The site on this PilZ domain-containing protein from Desulfarculaceae posed a mixed chemical problem. An antibody Fv had to meet an exposed strand edge, a leucine-rich helical patch and an acidic loop all at once. Each effect described here came from a computed assessment of a predicted complex, and neither structures nor outcomes were measured.

Target sequence: MGPERRAQIRDDADFAMELLVREAVSGKPLSTPCPAQVVNISRRGCCLALRRLDCGGFHLHRCLQSPQDYLLEFNLPLPGGGARLVTAELRWLNREPDDQDMPFRAGLALVKHPRP

Starting Fv: VH: QVQLPESGPRLVKPSETLSLTCSVSGESISSGGPTWTWIRQHPGKGLEWIGNIKYNGKTYYSPSLKTRLTISIDTSKNQFYLRLNSATAADTAVYYCARYVLFRPDDDDDSSYDVVWGQGTTVTVSS VL: DIVMTQSPLSLPVTPGEPASISCRSSQSLQDSDGNNFLDWYLQKPGQSPQLLIYLGSKRASGVPDRFSGSGSGTYFTLKISRVEAEDVGVYYCMQTLHLPYTFGQGTKVEIK

Numbering is sequential along each chain rather than by an antibody scheme. Binder residues are marked heavy or light, and unmarked ones belong to the target. Each trial was compared with the reference, the best design up to that point, beginning with the starting Fv.

Trial 1 combined heavy Gly33 to Asp with light Asp33 to Ser. The glycine's backbone had hydrogen-bonded to Asn94, and the aspartate had formed a salt bridge with Arg52. The variant ranked far worse and could not be placed reliably on the target. Serine cannot form a salt bridge, and replacing glycine restricts the backbone, so either substitution might have been responsible.

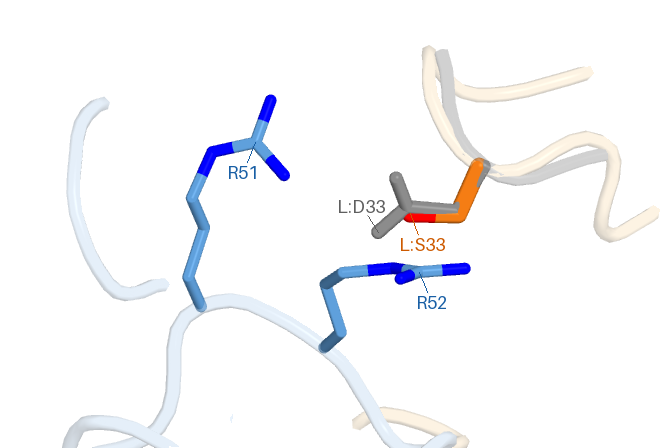
Light Asp33 to Ser, overlaid near Arg51 and Arg52, with the old side chain gray, the new one orange and target residues blue. In every panel, a dashed line is a polar contact in that particular model; some don't hold up in repeat predictions, and the text doesn't count them.

Trial 2 changed heavy Leu102 to Pro and heavy Arg104 to Asn. The leucine had paired backbone to backbone with Leu93 and rested against Asn94, while the arginine only grazed Leu64 and Arg91. The modelled interface deteriorated sharply, leaving no dependable pose. Proline lacks an amide hydrogen and could have disrupted pairing with the strand, although it was not tested alone.

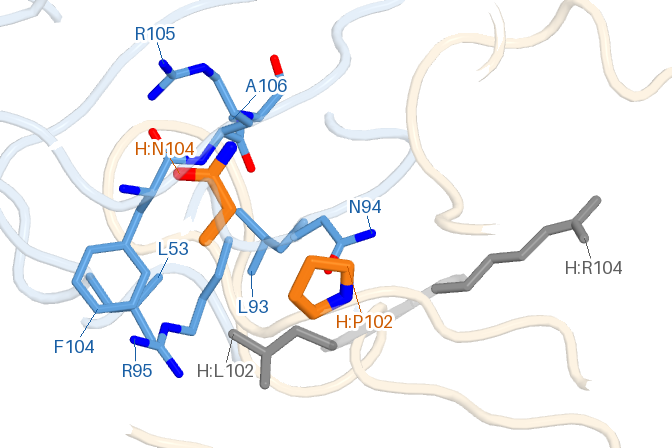
Heavy Leu102 to Pro and heavy Arg104 to Asn, overlaid near Leu93, Asn94 and Arg95.

Trial 3 paired heavy Gly33 to Pro with heavy Tyr60 to Asn. The glycine had bonded to Asn94, and the tyrosine had hydrogen-bonded to Glu96 and Asp98 while lying against Pro97 and Asp98. This design ranked far worse, and its placement was uncertain. A stiffened backbone, the loss of an aromatic ring or both may have contributed.

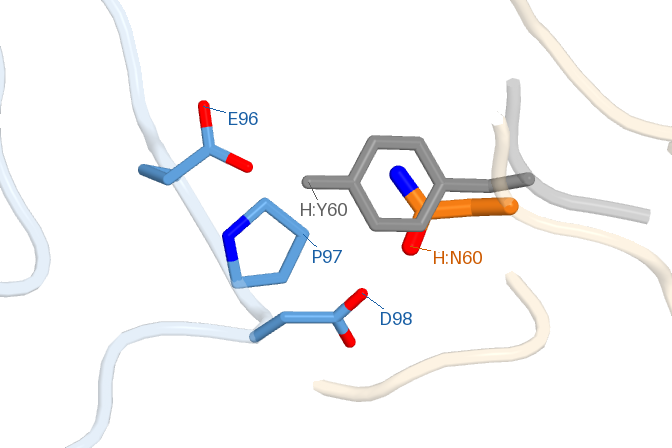
Heavy Tyr60 to Asn beside Glu96, Pro97 and Asp98.

In trial 4, heavy Tyr60 to Phe came with light Leu99 to Gln. Both original residues had packed against Pro97. The modelled interface deteriorated, and no pose was trustworthy. Phenylalanine lacks the hydroxyl that served the acidic loop, and glutamine is a more polar neighbor for proline, but their effects could not be separated.

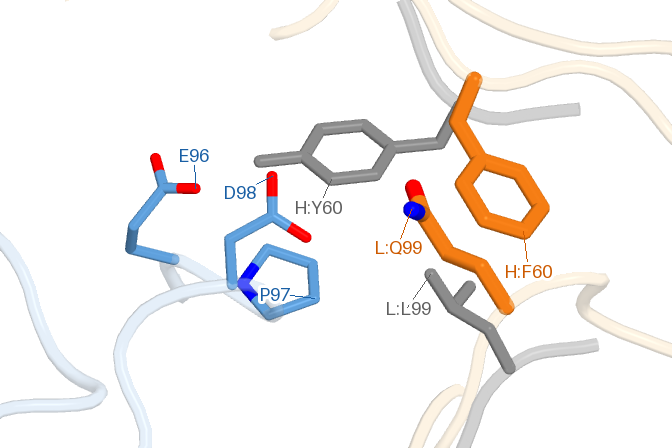
Heavy Tyr60 to Phe and light Leu99 to Gln around Glu96, Pro97 and Asp98.

Trial 5 made one substitution, heavy Tyr60 to Lys, at the same contact with Glu96, Pro97 and Asp98. It ranked worse, with no reliable geometry. A positive charge was apparently not enough beside this acidic loop, perhaps because a flexible chain cannot replace a flat ring against proline.

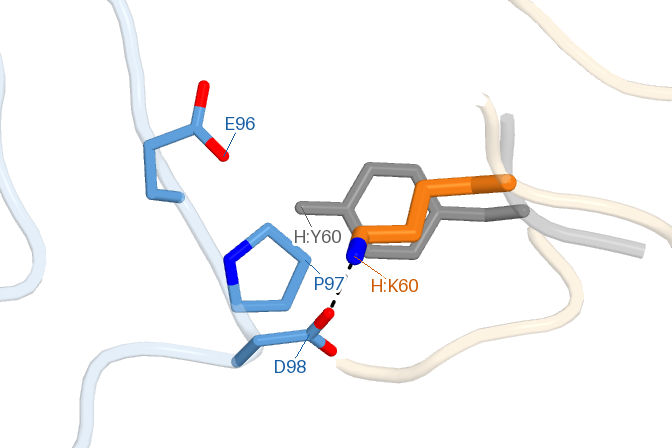
Heavy Tyr60 to Lys near Glu96, Pro97 and Asp98.

Trial 6 combined heavy Tyr60 to His with heavy Asp106 to Ser. Unlike the tyrosine on the acidic loop, the aspartate had no stable target contact. The modelled interface improved, and this design became the reference. The histidine lay against Pro97 and hydrogen-bonded to Asp98, the serine found no steady partner, and light Tyr54 gained packing against His61. Histidine plausibly preserved the combination of ring and hydrogen-bond donor, though the gain could have come from either substitution.

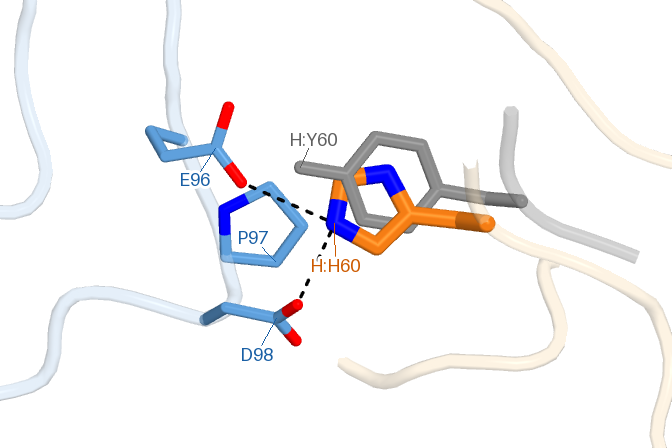
Heavy Tyr60 to His beside Glu96, Pro97 and Asp98.

Trial 7 changed heavy Gly32 to Ser, where the glycine had just brushed Trp92. The ranking was essentially unchanged, so the reference stayed. The serine lightly touched Asn40, Cys47 and Trp92, while the pose shifted and heavy Phe103 and heavy Pro105 lost their packing against Leu64. Such glancing contacts seemed to offer no net benefit.

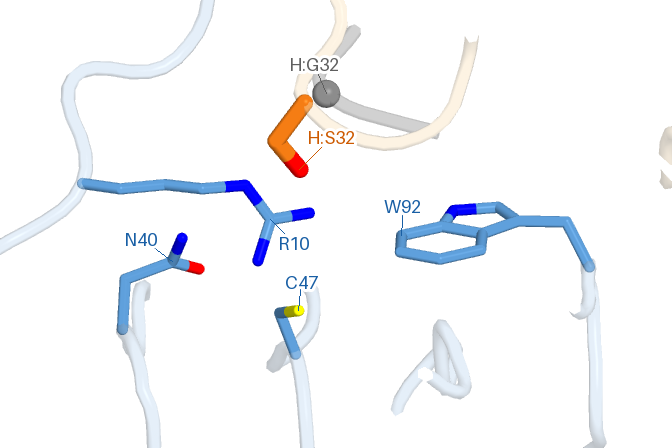
Heavy Gly32 to Ser near Asn40, Cys47 and Trp92.

Trial 8 tested heavy Gly33 to Gln alone, at the backbone hydrogen bond to Asn94. The variant ranked far worse and had no well-defined pose. All three replacements of this glycine had accompanied large losses, suggesting that the position needed either its backbone freedom or the absence of a side chain.

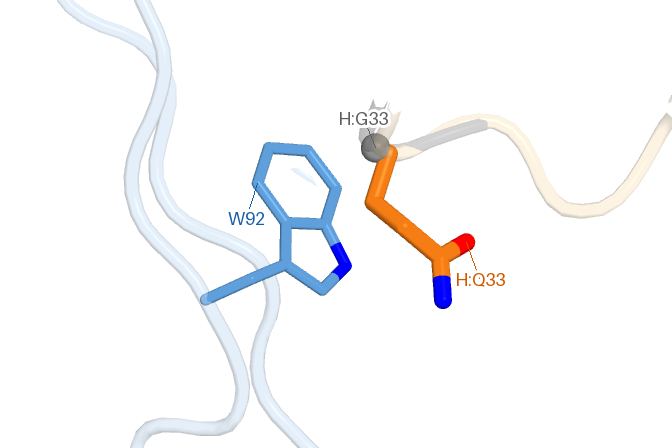
Heavy Gly33 to Gln near Trp92.

Trial 9 changed heavy Pro34 to Gly, next door, where the proline had made only faint contact with Asn94. The modelled interface improved, and the substitution was carried forward. The glycine itself still only skimmed Asn94, but hydrogen bonds appeared from heavy Lys54 to the Arg95 backbone and from the heavy Leu102 backbone to Asn94. Meanwhile, heavy Lys58 lost its salt bridge to Glu96, heavy Val101 its packing on Asn94, and light Asn35 its bond to His59. Removing proline's constraint may have let neighboring residues settle along the strand.

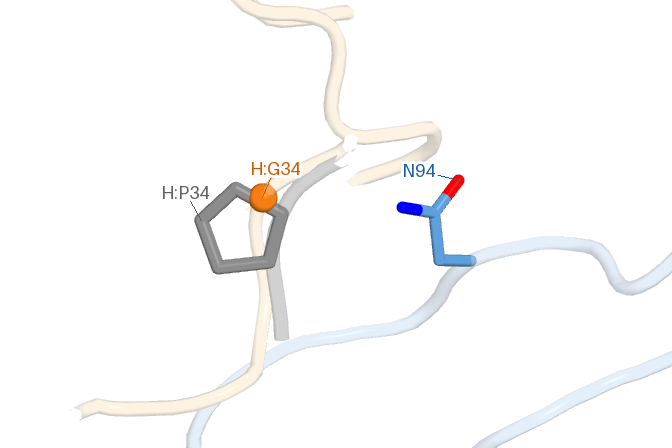
Heavy Pro34 to Gly beside Asn94.

Trial 10 joined heavy Gly34 to Asp with heavy Phe103 to Trp. The glycine had grazed Asn94, and the phenylalanine had packed against His61 and Leu93 while pairing with the Leu93 backbone. The result ranked worse. The tryptophan kept those contacts and added Leu53 and Leu64, the aspartate remained peripheral, and the heavy Leu102 backbone lost its bond to Asn94. Extra bulk or the new charge may have disturbed the fit despite the broader packing.

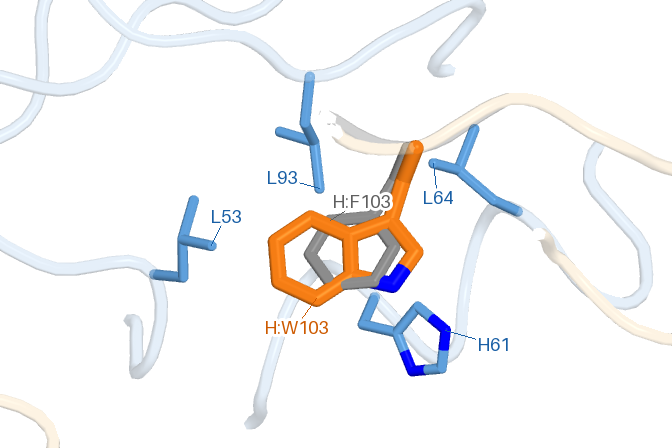
Heavy Phe103 to Trp among Leu53, His61, Leu64 and Leu93.

Trial 11 made heavy Thr35 to His and heavy Val101 to Gln. The threonine had hydrogen-bonded to Asn94, and the valine had lightly touched Trp92, Leu93 and Asn94. The modelled interface deteriorated. The histidine merely packed against Asn94, and the glutamine against Trp92. Hydrogen bonds from heavy Lys54 to Arg95 and heavy His60 to Glu96 also vanished, so the larger pair probably traded directed polar contacts for less useful packing.

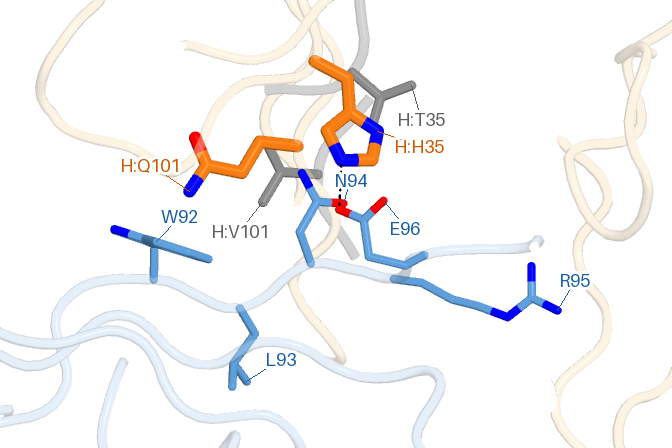
Heavy Thr35 to His and heavy Val101 to Gln along the target stretch from Trp92 to Glu96.

Trial 12 changed heavy Tyr113 to Asn, at a position in the third heavy-chain loop with no persistent target contact. The design ranked better and became the reference. The asparagine had no steady partner either, so the contacts did not explain the gain.

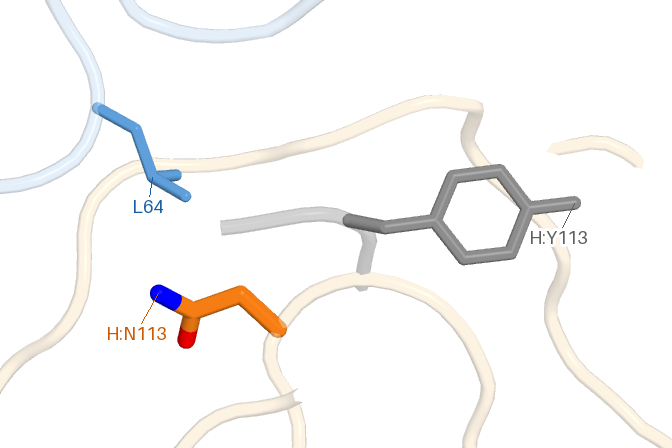
Heavy Tyr113 to Asn, overlaid with Leu64 shown.

Trial 13 tested heavy Asp107 to Asn, in an acidic run of the same loop, where the aspartate had no lasting hold on the target. The modelled interface improved, and the substitution was kept. The asparagine hydrogen-bonded to Gln68. An amide can donate hydrogen bonds where a carboxylate cannot, which likely helped, as may the reduced crowding of negative charge.

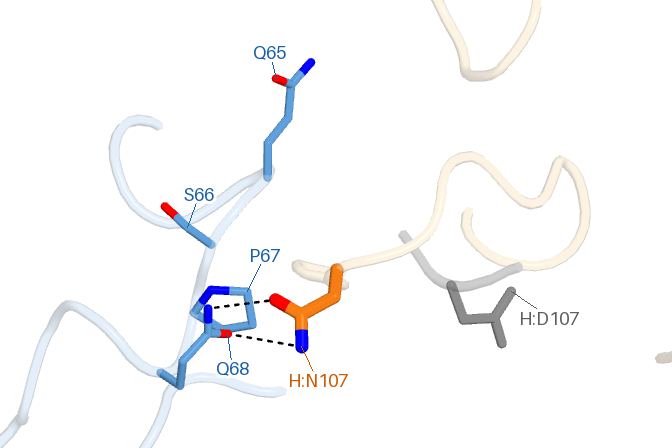
Heavy Asp107 to Asn, overlaid near Gln65, Ser66, Pro67 and Gln68.

Trial 14 combined heavy Arg104 to Gly with heavy Ser106 to Pro. In this reference, the arginine had rested on Trp92 and the serine had formed a backbone hydrogen bond with the Leu64 backbone. The variant ranked worse. The glycine scarcely reached Leu64 and Arg91, while the proline packed against Pro67 without the backbone bond. Heavy Phe103 also lost contact with Leu60. Giving up both anchors probably unsettled the loop, though their shares were unknown.

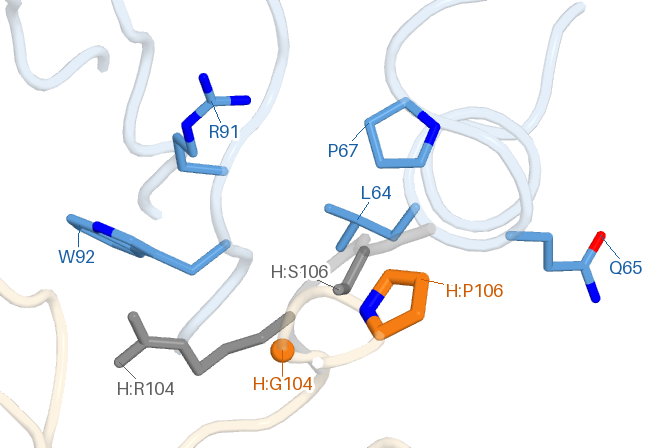
Heavy Arg104 to Gly and heavy Ser106 to Pro near Leu64, Pro67, Arg91 and Trp92.

Trial 15 changed heavy Gly34 to Met, at the slight contact with Asn94. The modelled interface held about level, and the reference was retained. The methionine packed against Trp92, but the heavy Tyr100 backbone lost its bond to Asn94, and the two effects may have cancelled. This hinted that the earlier gain here came from removing proline more than from having glycine.

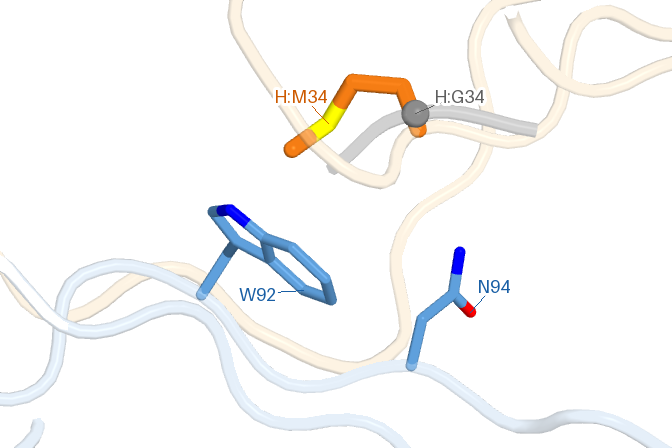
Heavy Gly34 to Met near Trp92 and Asn94.

Trial 16 made heavy Phe103 to Ser. The ring had packed against Leu60, His61, Leu64 and Leu93, with its backbone paired to Leu93. The modelled interface deteriorated. The serine retained the Leu93 contacts and hydrogen-bonded to His61, but no longer packed against Leu60 or Leu64, and heavy Tyr100 lost its hold on Asn94. One polar bond apparently could not make up for uncovering a hydrophobic patch.

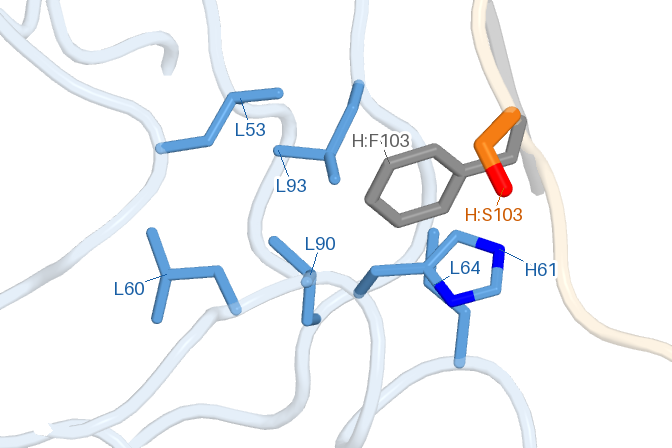
Heavy Phe103 to Ser among Leu60, His61, Leu64 and Leu93.

Trial 17 changed heavy Lys58 to Leu. The lysine had lain against Glu96 and Asp98 and formed a salt bridge with the latter. This variant ranked worse. The leucine hardly reached either acid, and hydrogen bonds from heavy Asn107 to Gln68 and light Asn35 to His59 were lost. The acidic loop most likely needed lysine's reach and charge here.

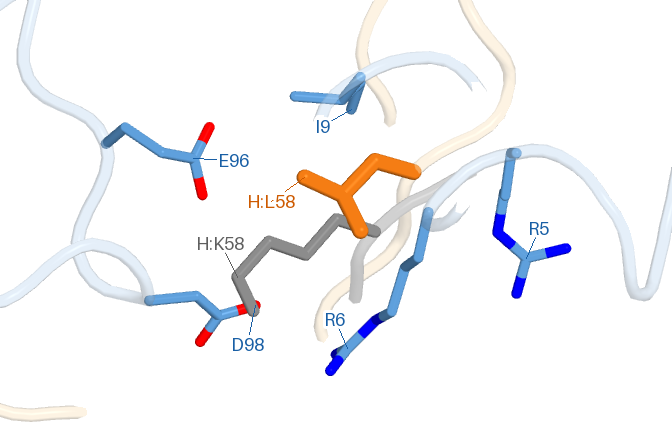
Heavy Lys58 to Leu near Glu96 and Asp98.

The best design overall came from trial 13. It ranked far better than the start and had a confidently predicted interface. Its light chain was unchanged, and its heavy chain carried Pro34 to Gly, Tyr60 to His, Asp106 to Ser, Asp107 to Asn and Tyr113 to Asn.

Final Fv: VH: QVQLPESGPRLVKPSETLSLTCSVSGESISSGGGTWTWIRQHPGKGLEWIGNIKYNGKTHYSPSLKTRLTISIDTSKNQFYLRLNSATAADTAVYYCARYVLFRPSNDDDSSNDVVWGQGTTVTVSS VL: DIVMTQSPLSLPVTPGEPASISCRSSQSLQDSDGNNFLDWYLQKPGQSPQLLIYLGSKRASGVPDRFSGSGSGTYFTLKISRVEAEDVGVYYCMQTLHLPYTFGQGTKVEIK

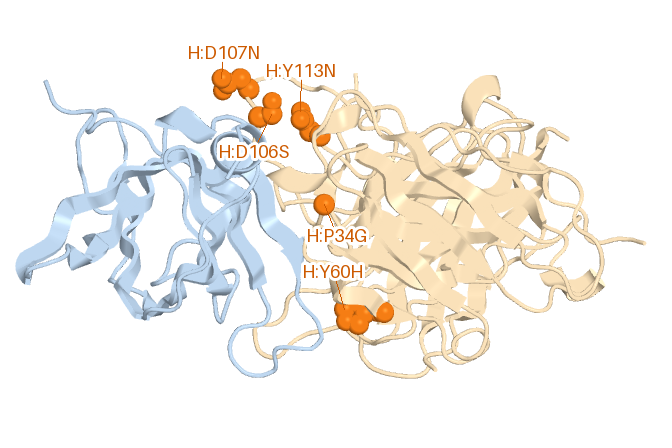
The final complex, with the target pale blue, the binder pale orange and side chains differing from the start as orange spheres.

The predictions favored a binder built around the strand from Leu93 to Arg95. Heavy Leu102 and heavy Phe103 paired with the Leu93 backbone, while heavy Gly33, heavy Thr35 and heavy Tyr100 hydrogen-bonded to Asn94. The helical patch was best served by phenylalanine at heavy 103, with heavy Pro105 packing alongside and a neutral amide at heavy 107 for Gln68. The acidic loop suited lysine at heavy 58 and a ring able to donate a hydrogen bond at heavy 60. Light Asp33, light Phe37 and light Leu99 met Arg52, Arg95 and Pro97, respectively, though none was varied alone.

The predictions argued against replacing heavy Gly33, restoring proline at heavy 34 or tyrosine at heavy 113, and putting serine at heavy 103, leucine at heavy 58 or lysine at heavy 60. On the weaker evidence of paired substitutions, they also disfavored proline at heavy 102 or heavy 106 and added bulk at heavy 35, heavy 101 or heavy 103.